# Substitutions at the interface of a nanobody and a SnoaL-like protein

A helical tryptophan is the most distinctive residue of the site considered here, which lies on a SnoaL-like domain-containing protein from Gammaproteobacteria. The binder is a nanobody (VHH). All structures and outcomes below are computed predictions, and none has been tested by experiment.

The target sequence is: MHQLEPAIAQFIQAHNRHDTATLVSFFDPEAVVLAQGQIWVGHAAIWCWQQQQPVNHRLEITAVRRHFGEFYLQTRWHSAANDADDCQYVFALQDGKISRLIVQTKSQTR

The starting nanobody is: QVQLVESGGGLVQAGGSLRLSCAASGRTDSISQMGWFRQAPGKERDIVAAISSDTGVTYYADSVKGRFTISRDNAKNTVYLQMNSLKPEDTAVYYCNAVYYDDDLGYYYDSWGQGTQVTVSS

A model of the two together, with the target as the first chain:
Amino acid sequence: MHQLEPAIAQFIQAHNRHDTATLVSFFDPEAVVLAQGQIWVGHAAIWCWQQQQPVNHRLEITAVRRHFGEFYLQTRWHSAANDADDCQYVFALQDGKISRLIVQTKSQTR
Amino acid sequence: QVQLVESGGGLVQAGGSLRLSCAASGRTDSISQMGWFRQAPGKERDIVAAISSDTGVTYYADSVKGRFTISRDNAKNTVYLQMNSLKPEDTAVYYCNAVYYDDDLGYYYDSWGQGTQVTVSS
């Protein structure tokens, strides 16, 4: 059982339902996503980032820890093709909204 | 499965208005989000507007914000796109999209309509 801050729990739920309109609403208007060596700033860019993700996948949280005020989620991506891949999501929150999200695949998390 | 049928496209002069409709049928209780995308010749299909089935939260592309309004009629499983202050650059084929849960495969998938042409003349 993983206890999550509300914004993070809601992000995971919206992500796994592929509810992109709701997902974007959990980010600050100036929030930043860093993933795959790229940076997405603000709601329009974050919409595009989420749309690049396959609709037919879901995230499973396997571990959660907090470090210096940030939330480190170990996750596993499951796809309809029975692929699975591990990655880490690092959330920073401000006033109950996501201000920064870093997504690192296992090849980048060394 | 979810099937989508668009209607309401046509030819309109700049500054005019159109209202697009998208009727959903099939497993409509499994839909998490509906939206409108558009594709001009030689360009990629781009988001126009979306609305969450769960929360009612809406999203608009910057290029249409303040001019277009997405809404839904829950009783008829229909979403609408009210397009006001139309510009020639709004000319495109408009596609309805639904994201729905497939019980057999255990994941969410997209469904798309056939598209409806909107042409905005100068």

Numbering is sequential along each chain and follows no antibody scheme. Each variant is made from, and compared with, the best design so far, called the incumbent.

In the starting model, the target's Trp47 lies against the binder's Ile47, Ala50 and Tyr59. CDR1 and CDR2 form hydrogen bonds along the target segment from Arg17 to Thr22, while CDR3 meets both Arg17 and the region around Asn56 and Ser79.

## The CDR3 loop

With Tyr107Ala introduced, the predicted affinity holds about steady. The binder's Tyr107 rests against target Asn56, His57, Ser79 and Ala80 and hydrogen-bonds to the Ser79 backbone, whereas alanine reaches only Asn56. The contacts do not explain why this loss costs so little. The starting design remains the incumbent.

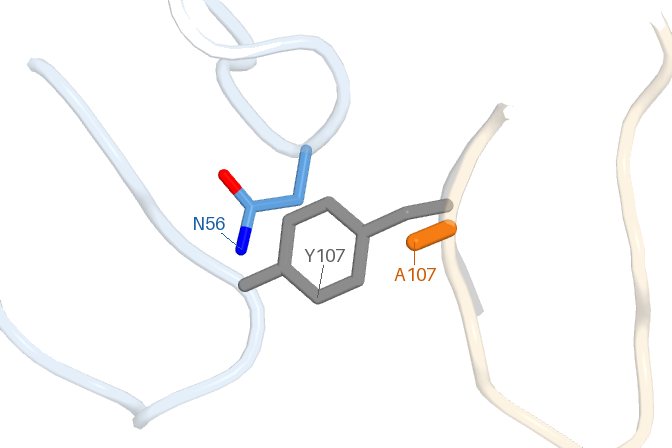
Tyr107Ala beside target Asn56, with the old binder laid onto the new pose, the old side chain in gray, the new in orange and the target in blue. In every panel, a dashed line is a polar contact in that particular model; the text follows the consensus of the predictions, so the two can differ.

The binder carrying Tyr107Arg is predicted to fall far short of the incumbent. It cannot be placed reliably on the target, so no new contacts can be assigned. Since alanine is tolerated in the same background, the likely difficulty is the long, positively charged side chain, more than the missing ring.

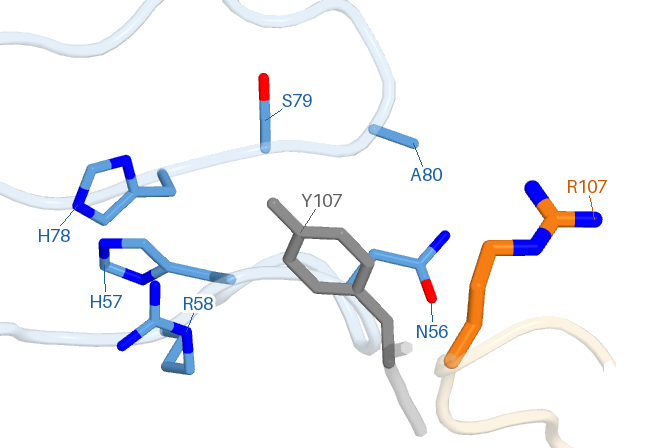
Tyr107Arg with target residues Asn56 to Arg58 and His78 to Ala80.

The Val99Asn variant, modelled in complex with the target, appears to be a stronger binder. Valine at this CDR3 position only grazes target Arg17 and His18, but asparagine settles against His18 and hydrogen-bonds to its backbone. The gain plausibly comes from offering an amide to a main-chain group with which valine cannot pair. Asn99 is carried forward.

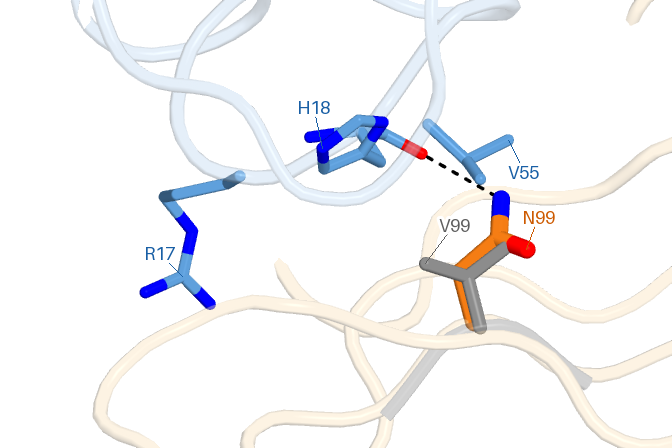
Val99Asn with target Arg17, His18 and Val55.

## CDR1 and CDR2 along target Asp19 to Thr22

The complex bearing Gln33Ser is expected to be far looser than that of the incumbent. In CDR1, Gln33 lies against target Asp19 and hydrogen-bonds to the backbone of Thr20 and Ala21. The serine variant has no dependable binding geometry, probably because its hydroxyl lacks the reach of the glutamine amide.

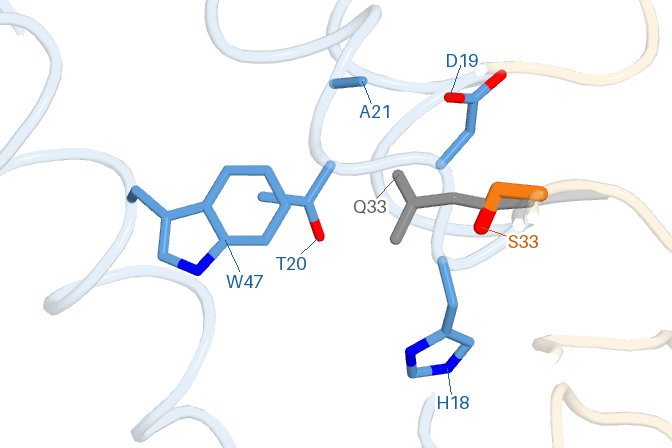
Gln33Ser laid onto the earlier design's pose, with target His18 to Ala21 and Trp47.

Predicted affinity after Val57Tyr stands far below that of the incumbent. Val57 of CDR2 sits against target Thr22, and with tyrosine in its place the arrangement of the complex becomes uncertain. A space that suits a compact aliphatic group may be unable to hold a phenol ring.

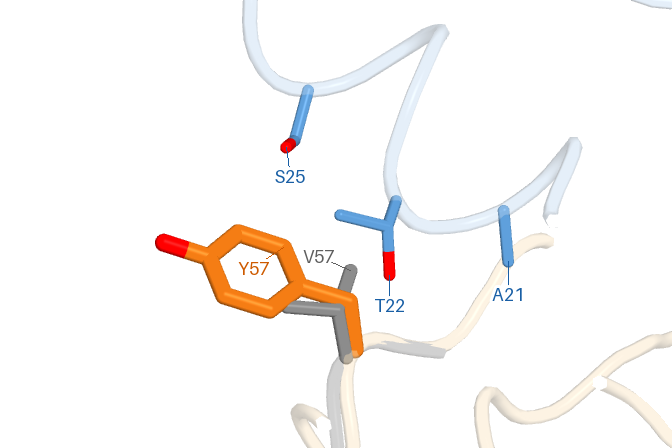
Val57Tyr with target Ala21, Thr22 and Ser25.

Owing to Gln33Thr, the modelled complex weakens sharply. As with serine, no trustworthy pose replaces the one in which Gln33 bonds to the backbone of target Thr20 and Ala21. The two substitutions together suggest that polarity alone is insufficient, and that the position depends on the length of glutamine, its amide, or both.

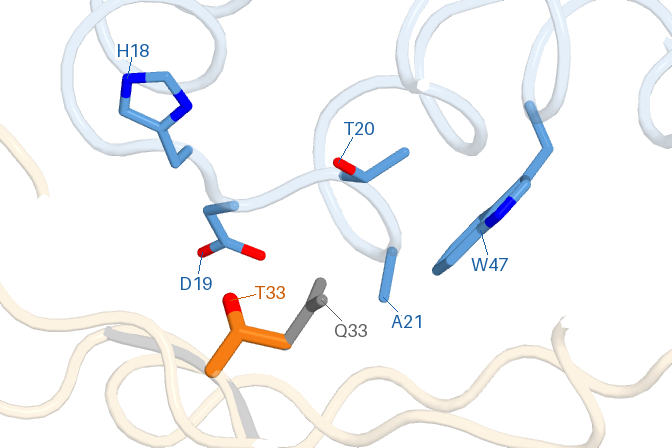
Gln33Thr laid onto the earlier design's pose, with target His18 to Ala21 and Trp47.

With Ser52Arg introduced, the predicted affinity falls steeply. The hydroxyl of Ser52 in CDR2 hydrogen-bonds to target Asp19 and Thr22. Arginine could in principle pair with the aspartate, yet the variant finds no well-defined position on the target. Its bulk presumably outweighs any attraction between the charges.

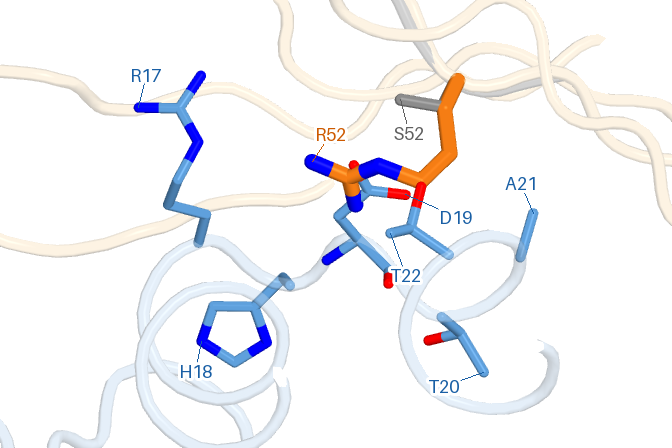
Ser52Arg laid onto the earlier design's pose, with target Arg17 to Thr22.

## CDR3 around target Asn56

The binder carrying Tyr107Asp is predicted to underperform the incumbent. In this background, Tyr107 spans target Asn56 to Arg58 and His78 to Ala80 and bonds to the Ser79 backbone. Aspartate keeps only the Asn56 contact, and the binder's neighbouring Tyr108 loses its hydrogen bond to target Arg17. Alanine gave up similar packing without penalty, so this secondary loss, or the cost of drawing a carboxylate out of water, may account for the difference.

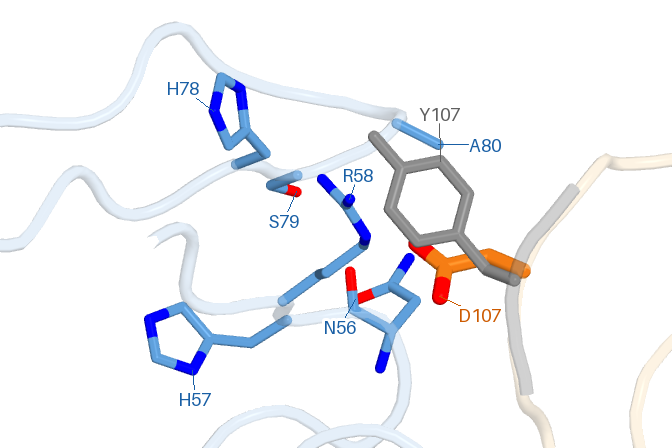
Tyr107Asp with target Asn56 to Arg58 and His78 to Ala80.

The Tyr109Gln variant, as modelled, seems a far weaker binder. Tyr109 of CDR3 leans only on target Asn56, and so modest a contact does not readily explain why the variant has no reliable pose. One possibility is that the ring also helps to hold the loop in shape.

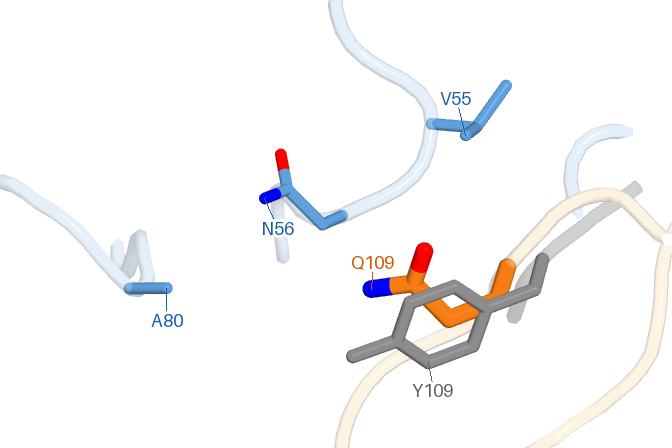
Tyr109Gln with target Val55, Asn56 and Ala80.

## The helical surface around target Trp47

The complex bearing Tyr59Phe is expected to be far tighter than that of the incumbent. Tyr59 of CDR2 contacts target Ala21, Val24 and Trp47; phenylalanine keeps these partners and adds His43 and Ala44. The side chains differ only by a hydroxyl, which is costly to bury without a hydrogen-bonding partner. Its removal probably lets the ring settle more closely onto this largely nonpolar surface. Phe59 joins Asn99 in the incumbent.

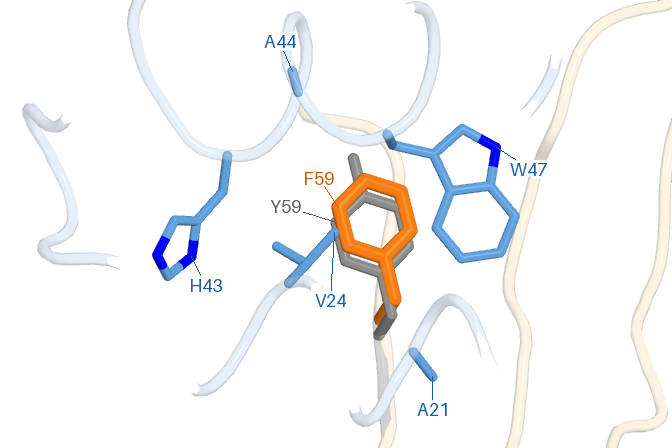
Tyr59Phe with target Ala21, Val24, His43, Ala44 and Trp47.

## Loop contacts at target Asn56 and Arg17

Predicted affinity after Tyr107Gly stands far below that of the incumbent. The tyrosine's packing and its bond to the target's Ser79 backbone give way to a glancing contact with Asn56, and the binder's framework residue Phe37 parts from target Gln51. The contrast with alanine may reflect the greater backbone freedom of glycine, although the two substitutions are made in different incumbents.

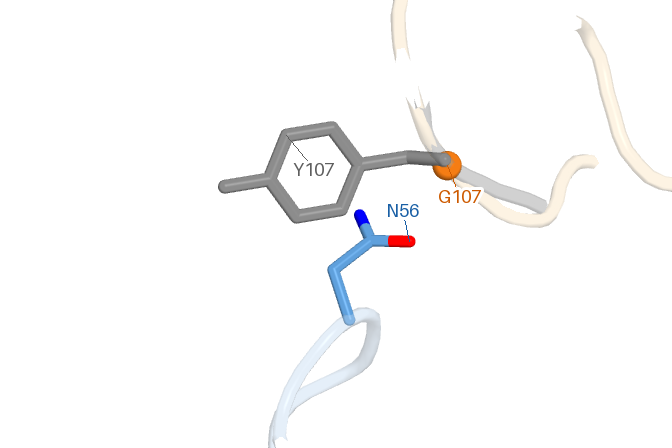
Tyr107Gly beside target Asn56, with the old binder laid onto the new pose.

Owing to Ser32Thr, the computed complex weakens greatly. Ser32 of CDR1 lies against target Arg17 and hydrogen-bonds to its backbone. Threonine stays in contact but loses the bond, even though it retains a hydroxyl. The added methyl group may turn that hydroxyl away from its partner, which would explain the large cost of an apparently conservative change.

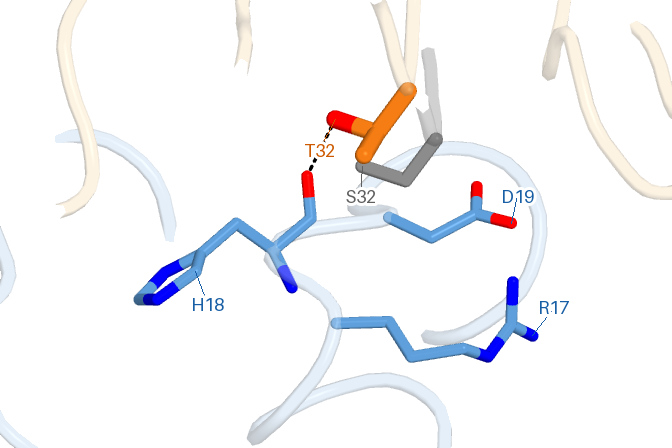
Ser32Thr with target Arg17, His18 and Asp19.

With Tyr107Trp introduced, the predicted affinity rises. Tryptophan retains the contacts with target Asn56, His57, Ser79 and Ala80 and extends to Arg58 and His78, which tyrosine does not reach in this incumbent. The hydrogen bond to the Ser79 backbone disappears, as does the contact between the binder's Tyr109 and target Asn56. Broader packing by the indole seems to repay both losses. Trp107 is carried forward with Phe59 and Asn99.

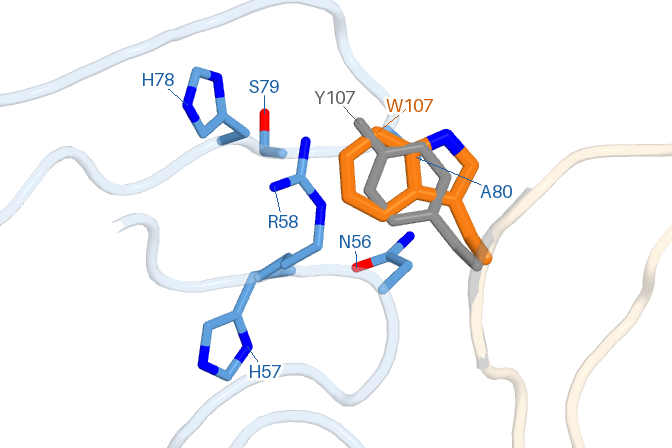
Tyr107Trp with target Asn56 to Arg58 and His78 to Ala80.

## CDR2 beside target Trp47 and Thr22

The binder carrying Ala50Pro is predicted to bind far less well than the incumbent. Proline preserves the alanine's contact with target Trp47 and adds Ala21. Elsewhere, however, the binder's Phe37 leaves target Gln51, and its Tyr108 no longer bonds to target Arg17. Proline restricts the backbone and lacks an amide hydrogen, so it may distort the strand and shift the binder on the site.

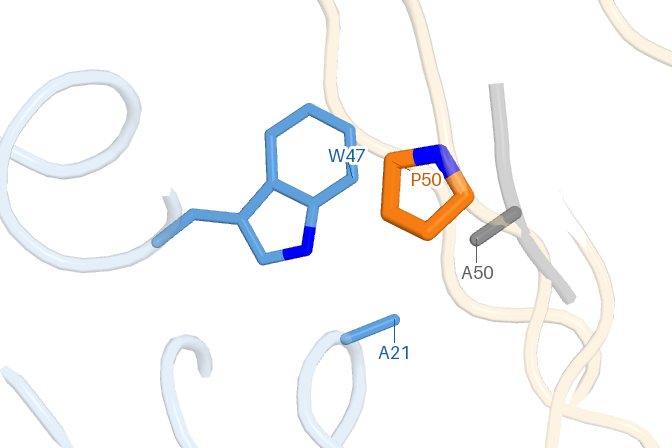
Ala50Pro with target Ala21 and Trp47.

The Thr55Glu variant, modelled with the target, appears to be a much weaker binder. The binder's Thr55 hydrogen-bonds to target Thr22, whereas the glutamate variant yields no credible arrangement. Glutamate is probably too long to reproduce the bond, and it adds negative charge where the binder's Asp54 already lies close to the target's Asp19.

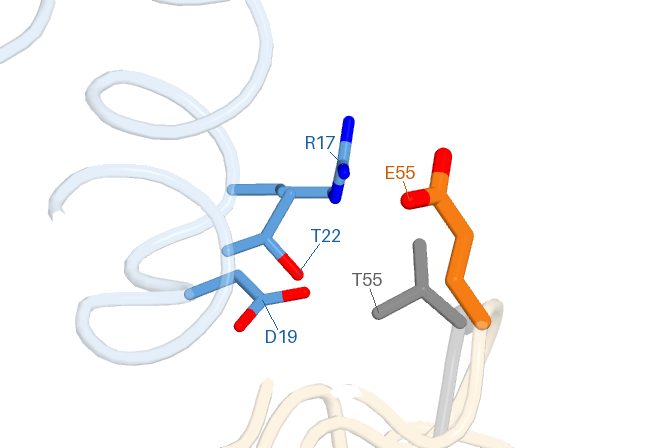
Thr55Glu with target Arg17, Asp19 and Thr22.

## The adjacent aromatic residues of CDR3

The complex bearing Tyr108Trp is expected to be looser than that of the incumbent. Tyr108 lies along target Asn16, Arg17 and His18 and hydrogen-bonds to Arg17. Tryptophan bonds instead to the Asn16 backbone and touches Arg17, His18 and Val55. These new interactions apparently do not compensate for the lost bond to Arg17.

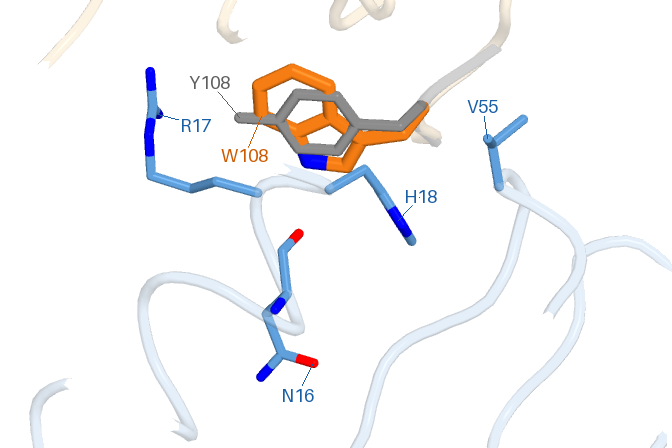
Tyr108Trp with target Asn16, Arg17, His18 and Val55.

Predicted affinity after Trp107Gln stands far below that of the incumbent. Of the target surface covered by the indole, from Asn56 to Arg58 and His78 to Ala80, glutamine reaches only Asn56. The binder also loses the packing of its Ser32 against target Arg17 and of its Phe37 against target Gln51. Given the earlier neutral result with alanine, the penalty may reflect this wider loosening as well as removal of the ring.

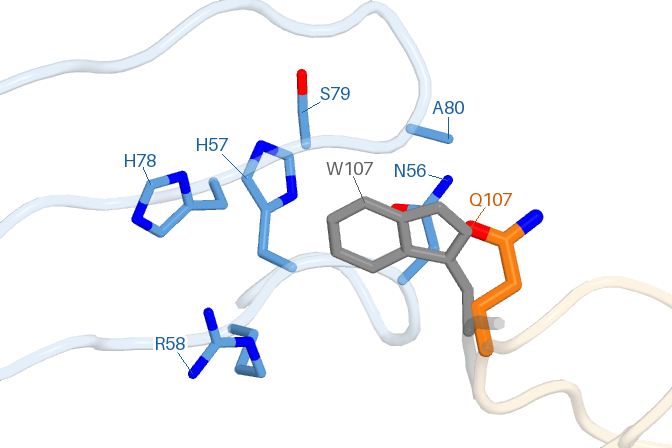
Trp107Gln with target Asn56 to Arg58 and His78 to Ala80.

## The interface as a whole

The best design overall is Tyr59Phe + Val99Asn + Tyr107Trp. Its interface is modelled with confidence, and it is predicted to bind far better than the starting nanobody.

Its sequence is: QVQLVESGGGLVQAGGSLRLSCAASGRTDSISQMGWFRQAPGKERDIVAAISSDTGVTFYADSVKGRFTISRDNAKNTVYLQMNSLKPEDTAVYYCNANYYDDDLGWYYDSWGQGTQVTVSS

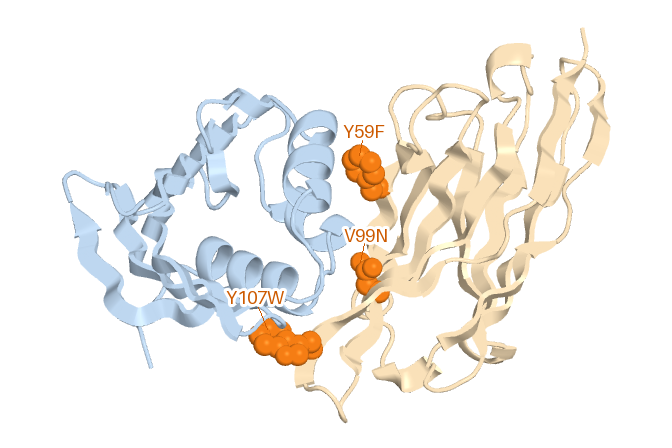
The final complex, with the target in pale blue, the binder in pale orange and the side chains of Tyr59Phe + Val99Asn + Tyr107Trp as orange spheres.

The predictions favor a binder that combines aromatic packing with closely fitted hydrogen bonds. On the helical surface around target Trp47, they prefer phenylalanine to tyrosine at binder position 59. Across target Asn56 to Arg58 and His78 to Ala80, they favor tryptophan at position 107; arginine, aspartate, glutamine and glycine all fare worse than the aromatic residue they replace, although alanine matches tyrosine in the starting design. At position 108 they prefer tyrosine, bonded to target Arg17, to the larger indole, and at 109 they prefer tyrosine to glutamine.

Along target Arg17 to Thr22, the predictions favor polar side chains of particular length and shape. The binder's Ser32, Gln33 and Asn99 engage the target backbone, while its Ser52 bonds to Asp19 and Thr22 and its Thr55 to Thr22. The changes to avoid in the binder, on this evidence, are branching at position 32, shortening at 33, proline at 50, long charged side chains at 52 and 55, and a bulky ring at 57.